# An antibody Fv against a metal-sensing repressor

The target is a metal-sensing transcriptional repressor from Eggerthellaceae, possibly just one domain of it. The site is a helical surface that mixes charged, polar and small nonpolar residues.

Target sequence: MTDPTPAAQACCGKQKDTPRSDELQADLTRRINRAIGQLGGVKAMIEDNRYCGDVLTQLAAVESAVHAISGIVLTNHFHTCVVEQIQAGNEEIVDEALALVKKFSR

Starting antibody Fv: VH: DVQLQESGPSLVKPSQTLSLTCSVTGDIYIYDDWSWIRKFPGNRLEYMGYVNSSGLSIYNPSLKSRISITRDTSKNQYYLDLNSVTTEDTATYYCANHYGEYWGQGTLVTVSA VL: DIVLTQSPATLSVTPGNSVSLSCRASQSVNDFLHWYQQKSHESPRLLIKYASERESGIPSRFRGRGRGTRFRLSINSVETEDFGMYFCQQVWGVLDTFGGGTKLEIK

In silico complex, binder last:
């Protein structure tokens, strides 16, 4: 986590220097809570030996929910850290952004 | 701010398909999910299902063979189709975001010969 | 399905008095339980989320508590605007379900 080189680590440090907006924090928390509830439901389906097709459908829903959360986090990264670095003339941030897109958009 | 509006027929004959549209305006977030809920005479609420931001739909098992919930992201419209309706499907139908913060005004649909 | 049982079905109260509404789940939903108010000819209004968190704009006289299978919504010093239907909703399972509702009416 803290094995960093300069620009990327300044944007993505262990903890943000400035907190996310209250609205974004609430949105992310809401989505995470929903996904936790969905996983609780899937756990119960597995314990009840429910049909695998139904379980897989619900797991697909959880995967989609987590993907949406990742998209929100990544979008915020672009609007904050990436914009700041580009405005400071640090074009190398583009390569970091592309790597993150590949890593978190899967 | 987000506004939801249900539209569709107020009267449907038995055995037909009930089709409703939810139109969403305002500060729409591309990652939001959208639900359909209905309220029967006698004030019972039933969660019918939702469609997520990727287009995957999750349905109430009691309706699974008859229900379709879909979306058109380019129009910010969300659709409910309920096949083979009976008088037991008479209800006020609501669309809402999945988290329950925003609801449409509701539309009463009566199923009658 | 997770069944939510609300009681009482109807609660008559004089404005100014306090009331408590019950919601019981057929299996644990942790604190993933919401409360809604619905007045005549209006859409449901989210009051309490996750058992105890008041939604923005909801008066402090509304308080939620509970975890697991037993939940309560308290309304201290009921006002005339509070009469209507109250529903609980669980958001723990793979599909949400609602309770049967409690009608709060003037005594």
């Amino acid at each position: 986590m803290t094995d960093p080189t300069p620009a990327a680590q300044a944007c993505c440090g262990k903890q943000k220097d400035t907190p996310r907006s209250d609205e974004l924090q609430a949105d992310l928390t809401r989505r995470i809570n929903r996904a936790i509830g969905q996983l609780g439901g899937v756990k119960a389906m597995i314990e009840d030996n429910r049909y695998c097709g139904d379980v897989l459908t619900q797991l697909a829903a959880v995967e989609s929910a987590v993907h949406a959360i990742s998209g929100i986090v990544l979008t915020n990264h672009f609007h904050t850290c990436v914009v700041e670095q580009i405005q400071a003339g640090n074009e190398e941030i583009v390569d970091e952004a592309l790597a993150l897109v590949k890593k978190f958009s899967r | 701010d987000v506004q939801l509006q249900e539209s569709g027929p107020s009267l449907v004959k038995p055995s037909q398909t009930l089709s409703l549209t939810c139109s969403v305006t305002g500060d729409i977030y591309i990652y939001d999910d959208w639900s359909w809920i209905r309220k029967f005479p006698g004030n019972r609420l039933e969660y019918m299902g939702y469609v997520n931001s990727s287009g995957l739909s999750i349905y109430n098992p009691s309706l699974k063979s008859r229900i379709s919930i879909t979306r058109d992201t380019s129009k910010n419209q969300y659709y409910l189709d309920l096949n083979s309706v009976t008088t037991e499907d008479t209800a006020t139908y609501y669309c809402a975001n999945h988290y329950g913060e925003y609801w449409g005004q509701g539309t009463l649909v009566t199923v009658s010969a | 399905d997770i069944v939510l049982t609300q009681s009482p079905a109807t609660l008559s109260v004089t404005p100014g008095n306090s009331v408590s509404l019950s919601c019981r789940a057929s299996q644990s939903v942790n604190d993933f339980l919401h409360w809604y108010q619905q007045k005549s000819h209006e859409s449901p209004r989210l009051l309490i989320k996750y058992a105890s968190e008041r939604e923005s704009g909801i008066p402090s006289r509304f308080r939620g508590r509970g975890r697991g299978t037993r939940f309560r919504l308290s309304i201290n010093s009921v006002e005339t605007e509070d009469f209507g239907m109250y529903f609980c909703q669980q958001v723990w399972g793979v599909l949400d379900t609602f309770g049967g509702g409690t009608k709060l009416e003037i005594k």

The prefixes H: and L: mark the antibody's heavy and light chains, and residues without a prefix belong to the target. Numbering runs sequentially along each chain. Every structure and binding outcome here is a computed prediction, with no experimental measurement behind it. Each mutant is built from the running best, initially the starting Fv, and compared with it.

## The heavy-chain loops

The mutant with H:Tyr31→Ser and H:Tyr99→Lys probably binds the target less well, according to the prediction. It trades away aromatic rings in CDR-H1 and CDR-H3. Neither it nor the starting Fv can be placed reliably on the target, so no contact explains the drop.

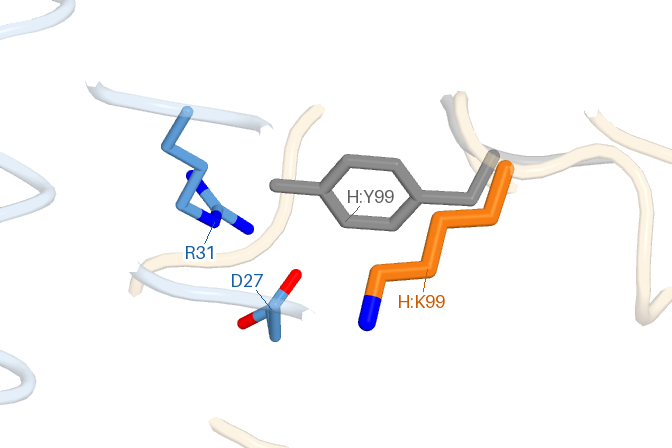
H:Tyr99→Lys near Asp27 and Arg31, with the old binder laid onto the new pose; in close-ups the old side chain is gray, the new one orange and target residues blue. Dashes in these pictures mark polar contacts in a single prediction; only those that persist from model to model count as bonds in the text.

In essence, H:His98→Ser moves predicted binding neither up nor down. The small CDR-H3 serine only grazes Arg34, and the starting Fv remains the running best.

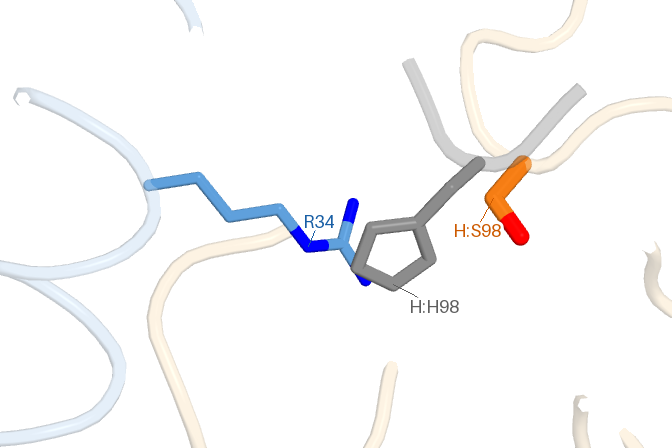
H:His98→Ser beside Arg34.

Our model suggests that H:Leu56→Ile with H:Tyr99→Met has little effect on recognition of the target. The new side chains, in CDR-H2 and CDR-H3, are both hydrophobic, but the binding geometry stays uncertain. Neither is kept.

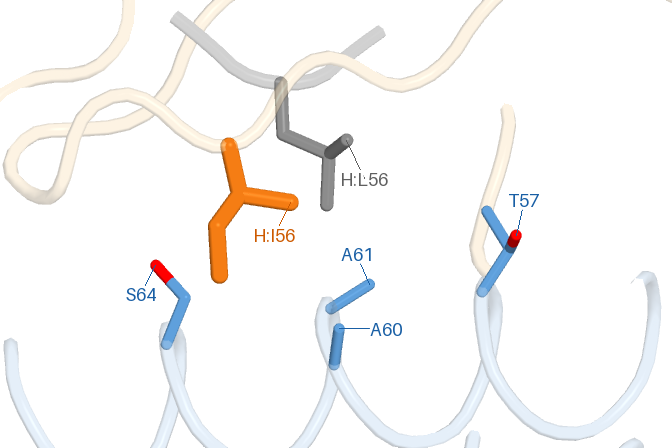
H:Leu56→Ile near Thr57, Ala60, Ala61 and Ser64.

When H:Ser53→Pro is introduced into the running best, predicted binding weakens. Proline restricts the backbone and cannot donate a hydrogen bond, which may suit CDR-H2 poorly, though there is no dependable pose to check this against.

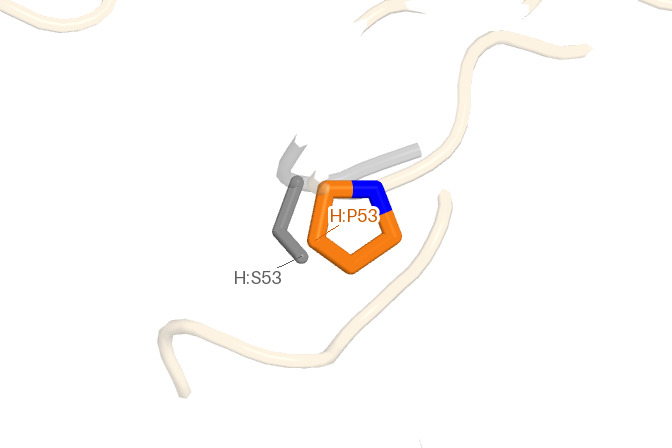
H:Ser53→Pro, with the old binder laid onto the new pose and no target residue close enough to draw.

## Where the heavy and light loops meet the target

In the calculation, H:Tyr29→Phe with L:Tyr50→Gly appears to compromise binding. CDR-H1 loses a hydroxyl and CDR-L2 a whole side chain. With the pose unresolved, the cost cannot be assigned to either.

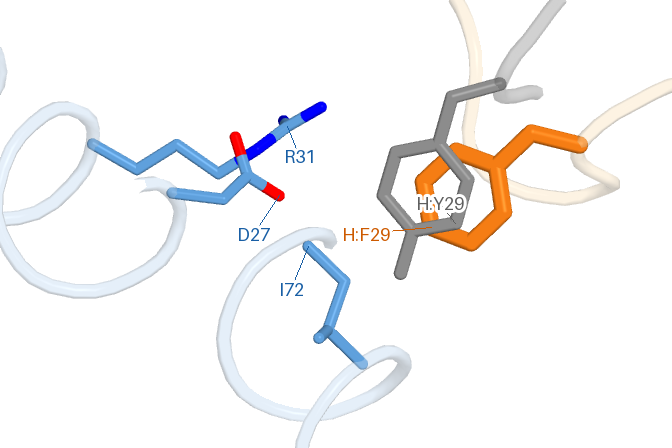
H:Tyr29→Phe near Asp27, Arg31 and Ile72.

The modeled complex suggests that L:Asp96→Lys loosens binding. This reverses a charge in CDR-L3, plausibly a handicap against an arginine-rich site, but again no trustworthy contacts emerge.

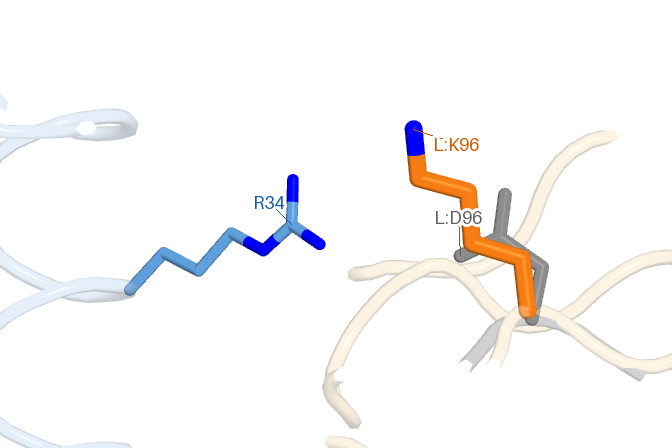
L:Asp96→Lys near Arg34, with the old binder laid onto the new pose.

The H:Tyr50→Met mutant is predicted to bind the target worse. A flexible chain replaces a ring and its hydroxyl in CDR-H2, but the uncertain placement leaves the cause open. The starting Fv is still the running best.

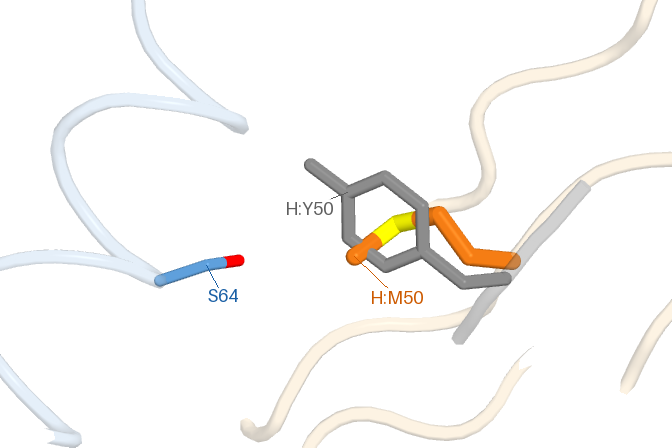
H:Tyr50→Met near Ser64, with the old binder laid onto the new pose.

## The surface from Arg31 to Ile72

Taken together, H:Ser54→Arg and H:His98→Tyr push predicted binding sharply upward. The Fv now settles into a defined pose. In CDR-H2, H:Arg54 lies against Ser64 and His67 and hydrogen-bonds to His67. In CDR-H3, H:Tyr98 rests on Arg34 and hydrogen-bonds to both Arg34 and Gln38.

Tyrosine suits an arginine neighbor because it offers a flat ring and a polar tip, and it reaches farther than the histidine or serine seen here earlier. The pair may anchor two separate patches, although neither substitution can be credited alone. This mutant becomes the running best.

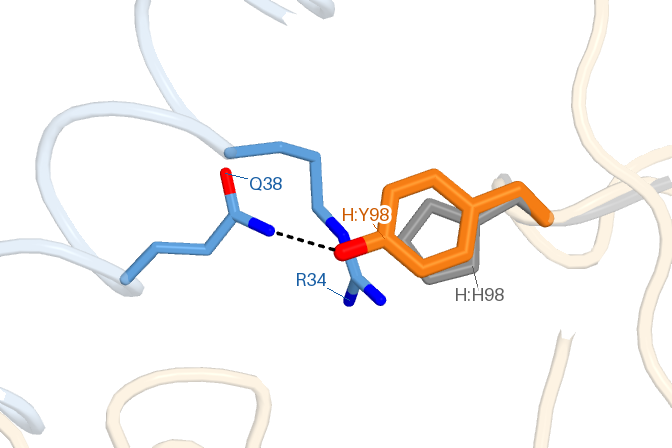
H:His98→Tyr with Arg34 and Gln38.

Our model suggests that H:Tyr31→Met hinders recognition of the target. The tyrosine covers Ala68, Gly71 and Ile72 while its backbone hydrogen-bonds to Arg31. Methionine merely brushes Arg30 and Arg31, and nearby H:Tyr29 loses its hold on Ile72. A broad ring seems to fit this nonpolar patch better than a flexible chain, so the tyrosine stays.

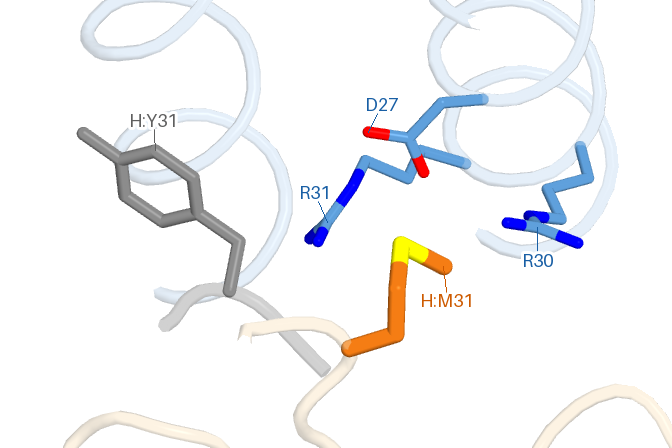
H:Tyr31→Met near Asp27, Arg30 and Arg31, with the old binder laid onto the new pose.

When H:Ser53→Tyr is introduced into the running best, predicted binding improves. Serine makes no lasting contact, whereas tyrosine lies over Ser64 and Ala68 and hydrogen-bonds to the backbone of both. Such small residues leave a helix's backbone accessible, which probably rewards a side chain able to reach it and cover the surface too. The substitution is carried forward.

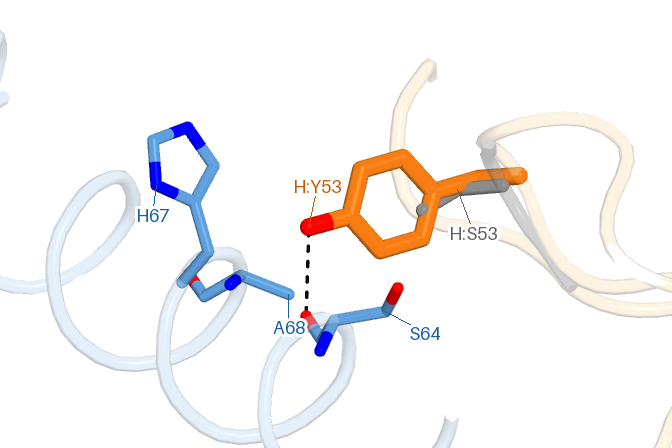
H:Ser53→Tyr with Ser64, His67 and Ala68.

In the calculation, H:Tyr98→Lys with L:Gly93→Thr appears to compromise binding severely. The tyrosine's packing and hydrogen bonds give way to a positive charge close to the positive Arg34. In CDR-L3, glycine only skims Gly37 and Gly41, while threonine makes a backbone hydrogen bond to Arg34.

Elsewhere, H:Tyr53 gains a hydrogen bond to His67, but H:Tyr50 loses its bond to Gln38 and L:Phe32 leaves Ile36 and Gly37. Charge repulsion is a likely contributor, though the threonine may share responsibility. Both substitutions are dropped.

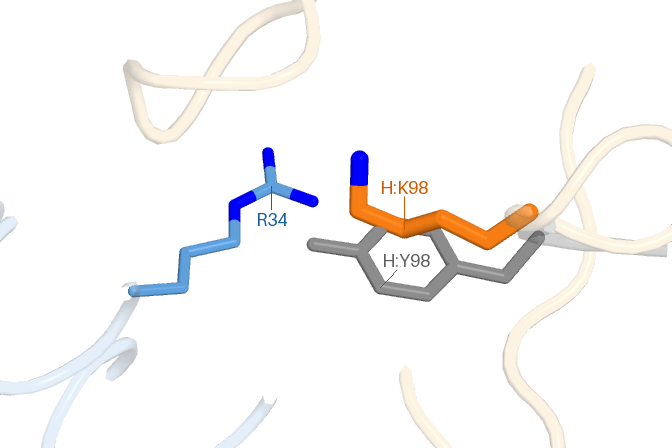
H:Tyr98→Lys beside Arg34.

## The contacts around Ala61 and Asn33

The modeled complex suggests that H:Ile58→Val with L:Val91→Thr leaves binding about the same. In CDR-H2, isoleucine packs against Gln58 and Ala61, while the shorter valine only just reaches them and Thr57. In CDR-L3, threonine keeps valine's packing on Arg34 but lacks its backbone hydrogen bond. These small losses appear tolerable, and the running best is unchanged.

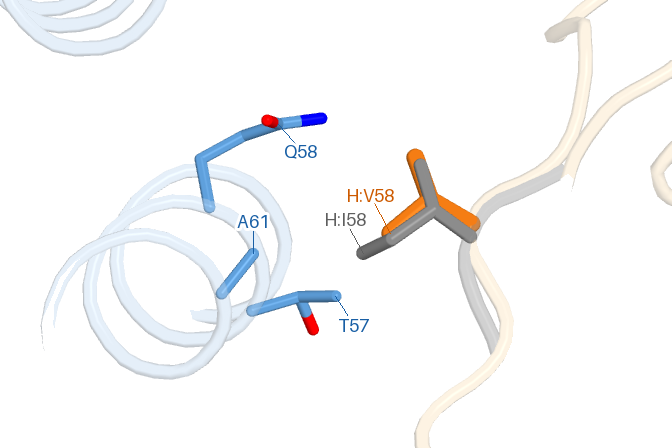
H:Ile58→Val near Thr57, Gln58 and Ala61.

The L:Tyr50→Gln mutant is predicted to bind about equally well. Both side chains rest against Asn33, so a ring seems unnecessary for that contact. Around Arg34, the hydrogen bond from H:Tyr98, the packing of L:Val91 and the salt bridge from L:Asp96 disappear, while H:Asp33 forms a new salt bridge. One acidic partner may be compensating for another. The substitution is not kept.

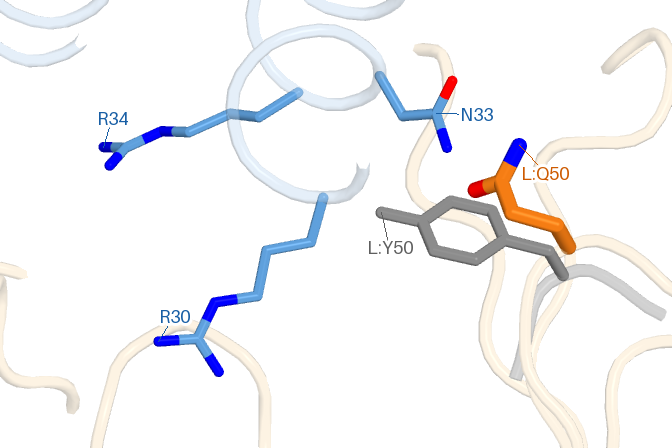
L:Tyr50→Gln near Arg30, Asn33 and Arg34.

In essence, L:Phe32→His pushes predicted binding upward. In CDR-L1, phenylalanine packs against Asn33, Ile36 and Gly37. Histidine keeps only the Asn33 packing but adds a hydrogen bond to that residue's backbone, while L:Trp92 takes up contact with Ile36. The gain plausibly comes from adding a polar bond while a neighbor covers the nonpolar surface. This mutant becomes the running best.

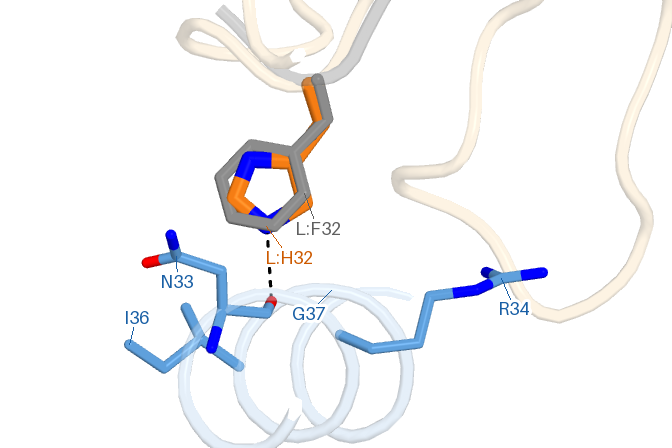
L:Phe32→His with Asn33, Arg34, Ile36 and Gly37.

Our model suggests that H:Tyr53→Lys with H:Leu56→Val greatly hinders recognition of the target. In the running best, the tyrosine packs and hydrogen-bonds at Ser64 and Ala68, and the leucine covers Ala60 and Ala61. The mutant has no reliable pose at all. Losing the ring while shortening the leucine may strip too much from CDR-H2, but their effects cannot be separated. Neither is kept.

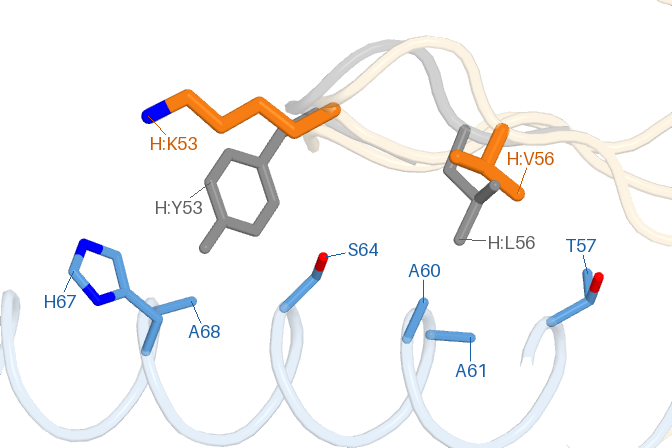
H:Tyr53→Lys and H:Leu56→Val near Ala60, Ala61, Ser64 and Ala68, with the mutant laid onto the earlier design's pose.

## The whole interface

The best design overall carries H:Ser53→Tyr, H:Ser54→Arg, H:His98→Tyr and L:Phe32→His. It is predicted to bind far better than the starting Fv, with moderate confidence in the modeled interface.

Final antibody Fv: VH: DVQLQESGPSLVKPSQTLSLTCSVTGDIYIYDDWSWIRKFPGNRLEYMGYVNYRGLSIYNPSLKSRISITRDTSKNQYYLDLNSVTTEDTATYYCANYYGEYWGQGTLVTVSA VL: DIVLTQSPATLSVTPGNSVSLSCRASQSVNDHLHWYQQKSHESPRLLIKYASERESGIPSRFRGRGRGTRFRLSINSVETEDFGMYFCQQVWGVLDTFGGGTKLEIK

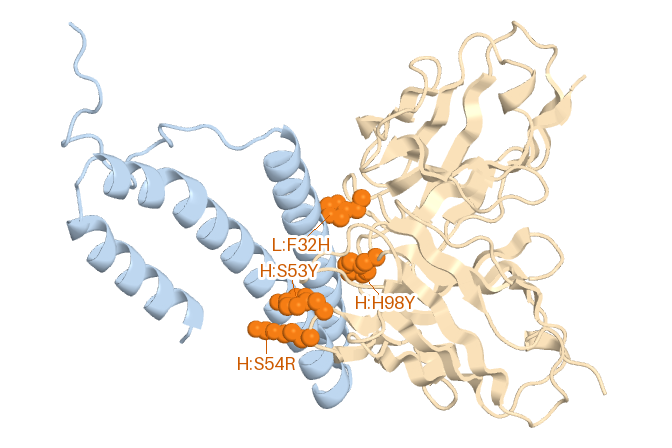
The final complex, with the target pale blue, the binder pale orange and side chains that differ from the start shown as orange spheres.

## What this target wants from a binder

The predictions favor aromatic and acidic partners for the target's arginines. H:Tyr98, H:Tyr99, L:Val91 and L:Asp96 surround Arg34, while H:Glu101 forms a salt bridge with Arg30. The tyrosines H:Tyr50 and H:Tyr98 supply hydrogen bonds to Gln38.

From Ala60 to Ile72, they favor large side chains that cover small residues and reach polar groups: H:Tyr31 over Ala68, Gly71 and Ile72, H:Tyr53 at Ser64 and Ala68, H:Arg54 at His67, and H:Leu56 over Ala60 and Ala61. At Asn33, they prefer a ring that can hydrogen-bond, L:His32, with L:Trp92 covering Ile36 beside it. H:Ile58, L:Val91 and L:Tyr50 tolerate the replacements tried.

The predictions discourage lysine near Arg34, as at H:98 or L:96, and giving up the tyrosine at H:31, H:50 or H:53, although some of that evidence comes from paired substitutions or uncertain poses.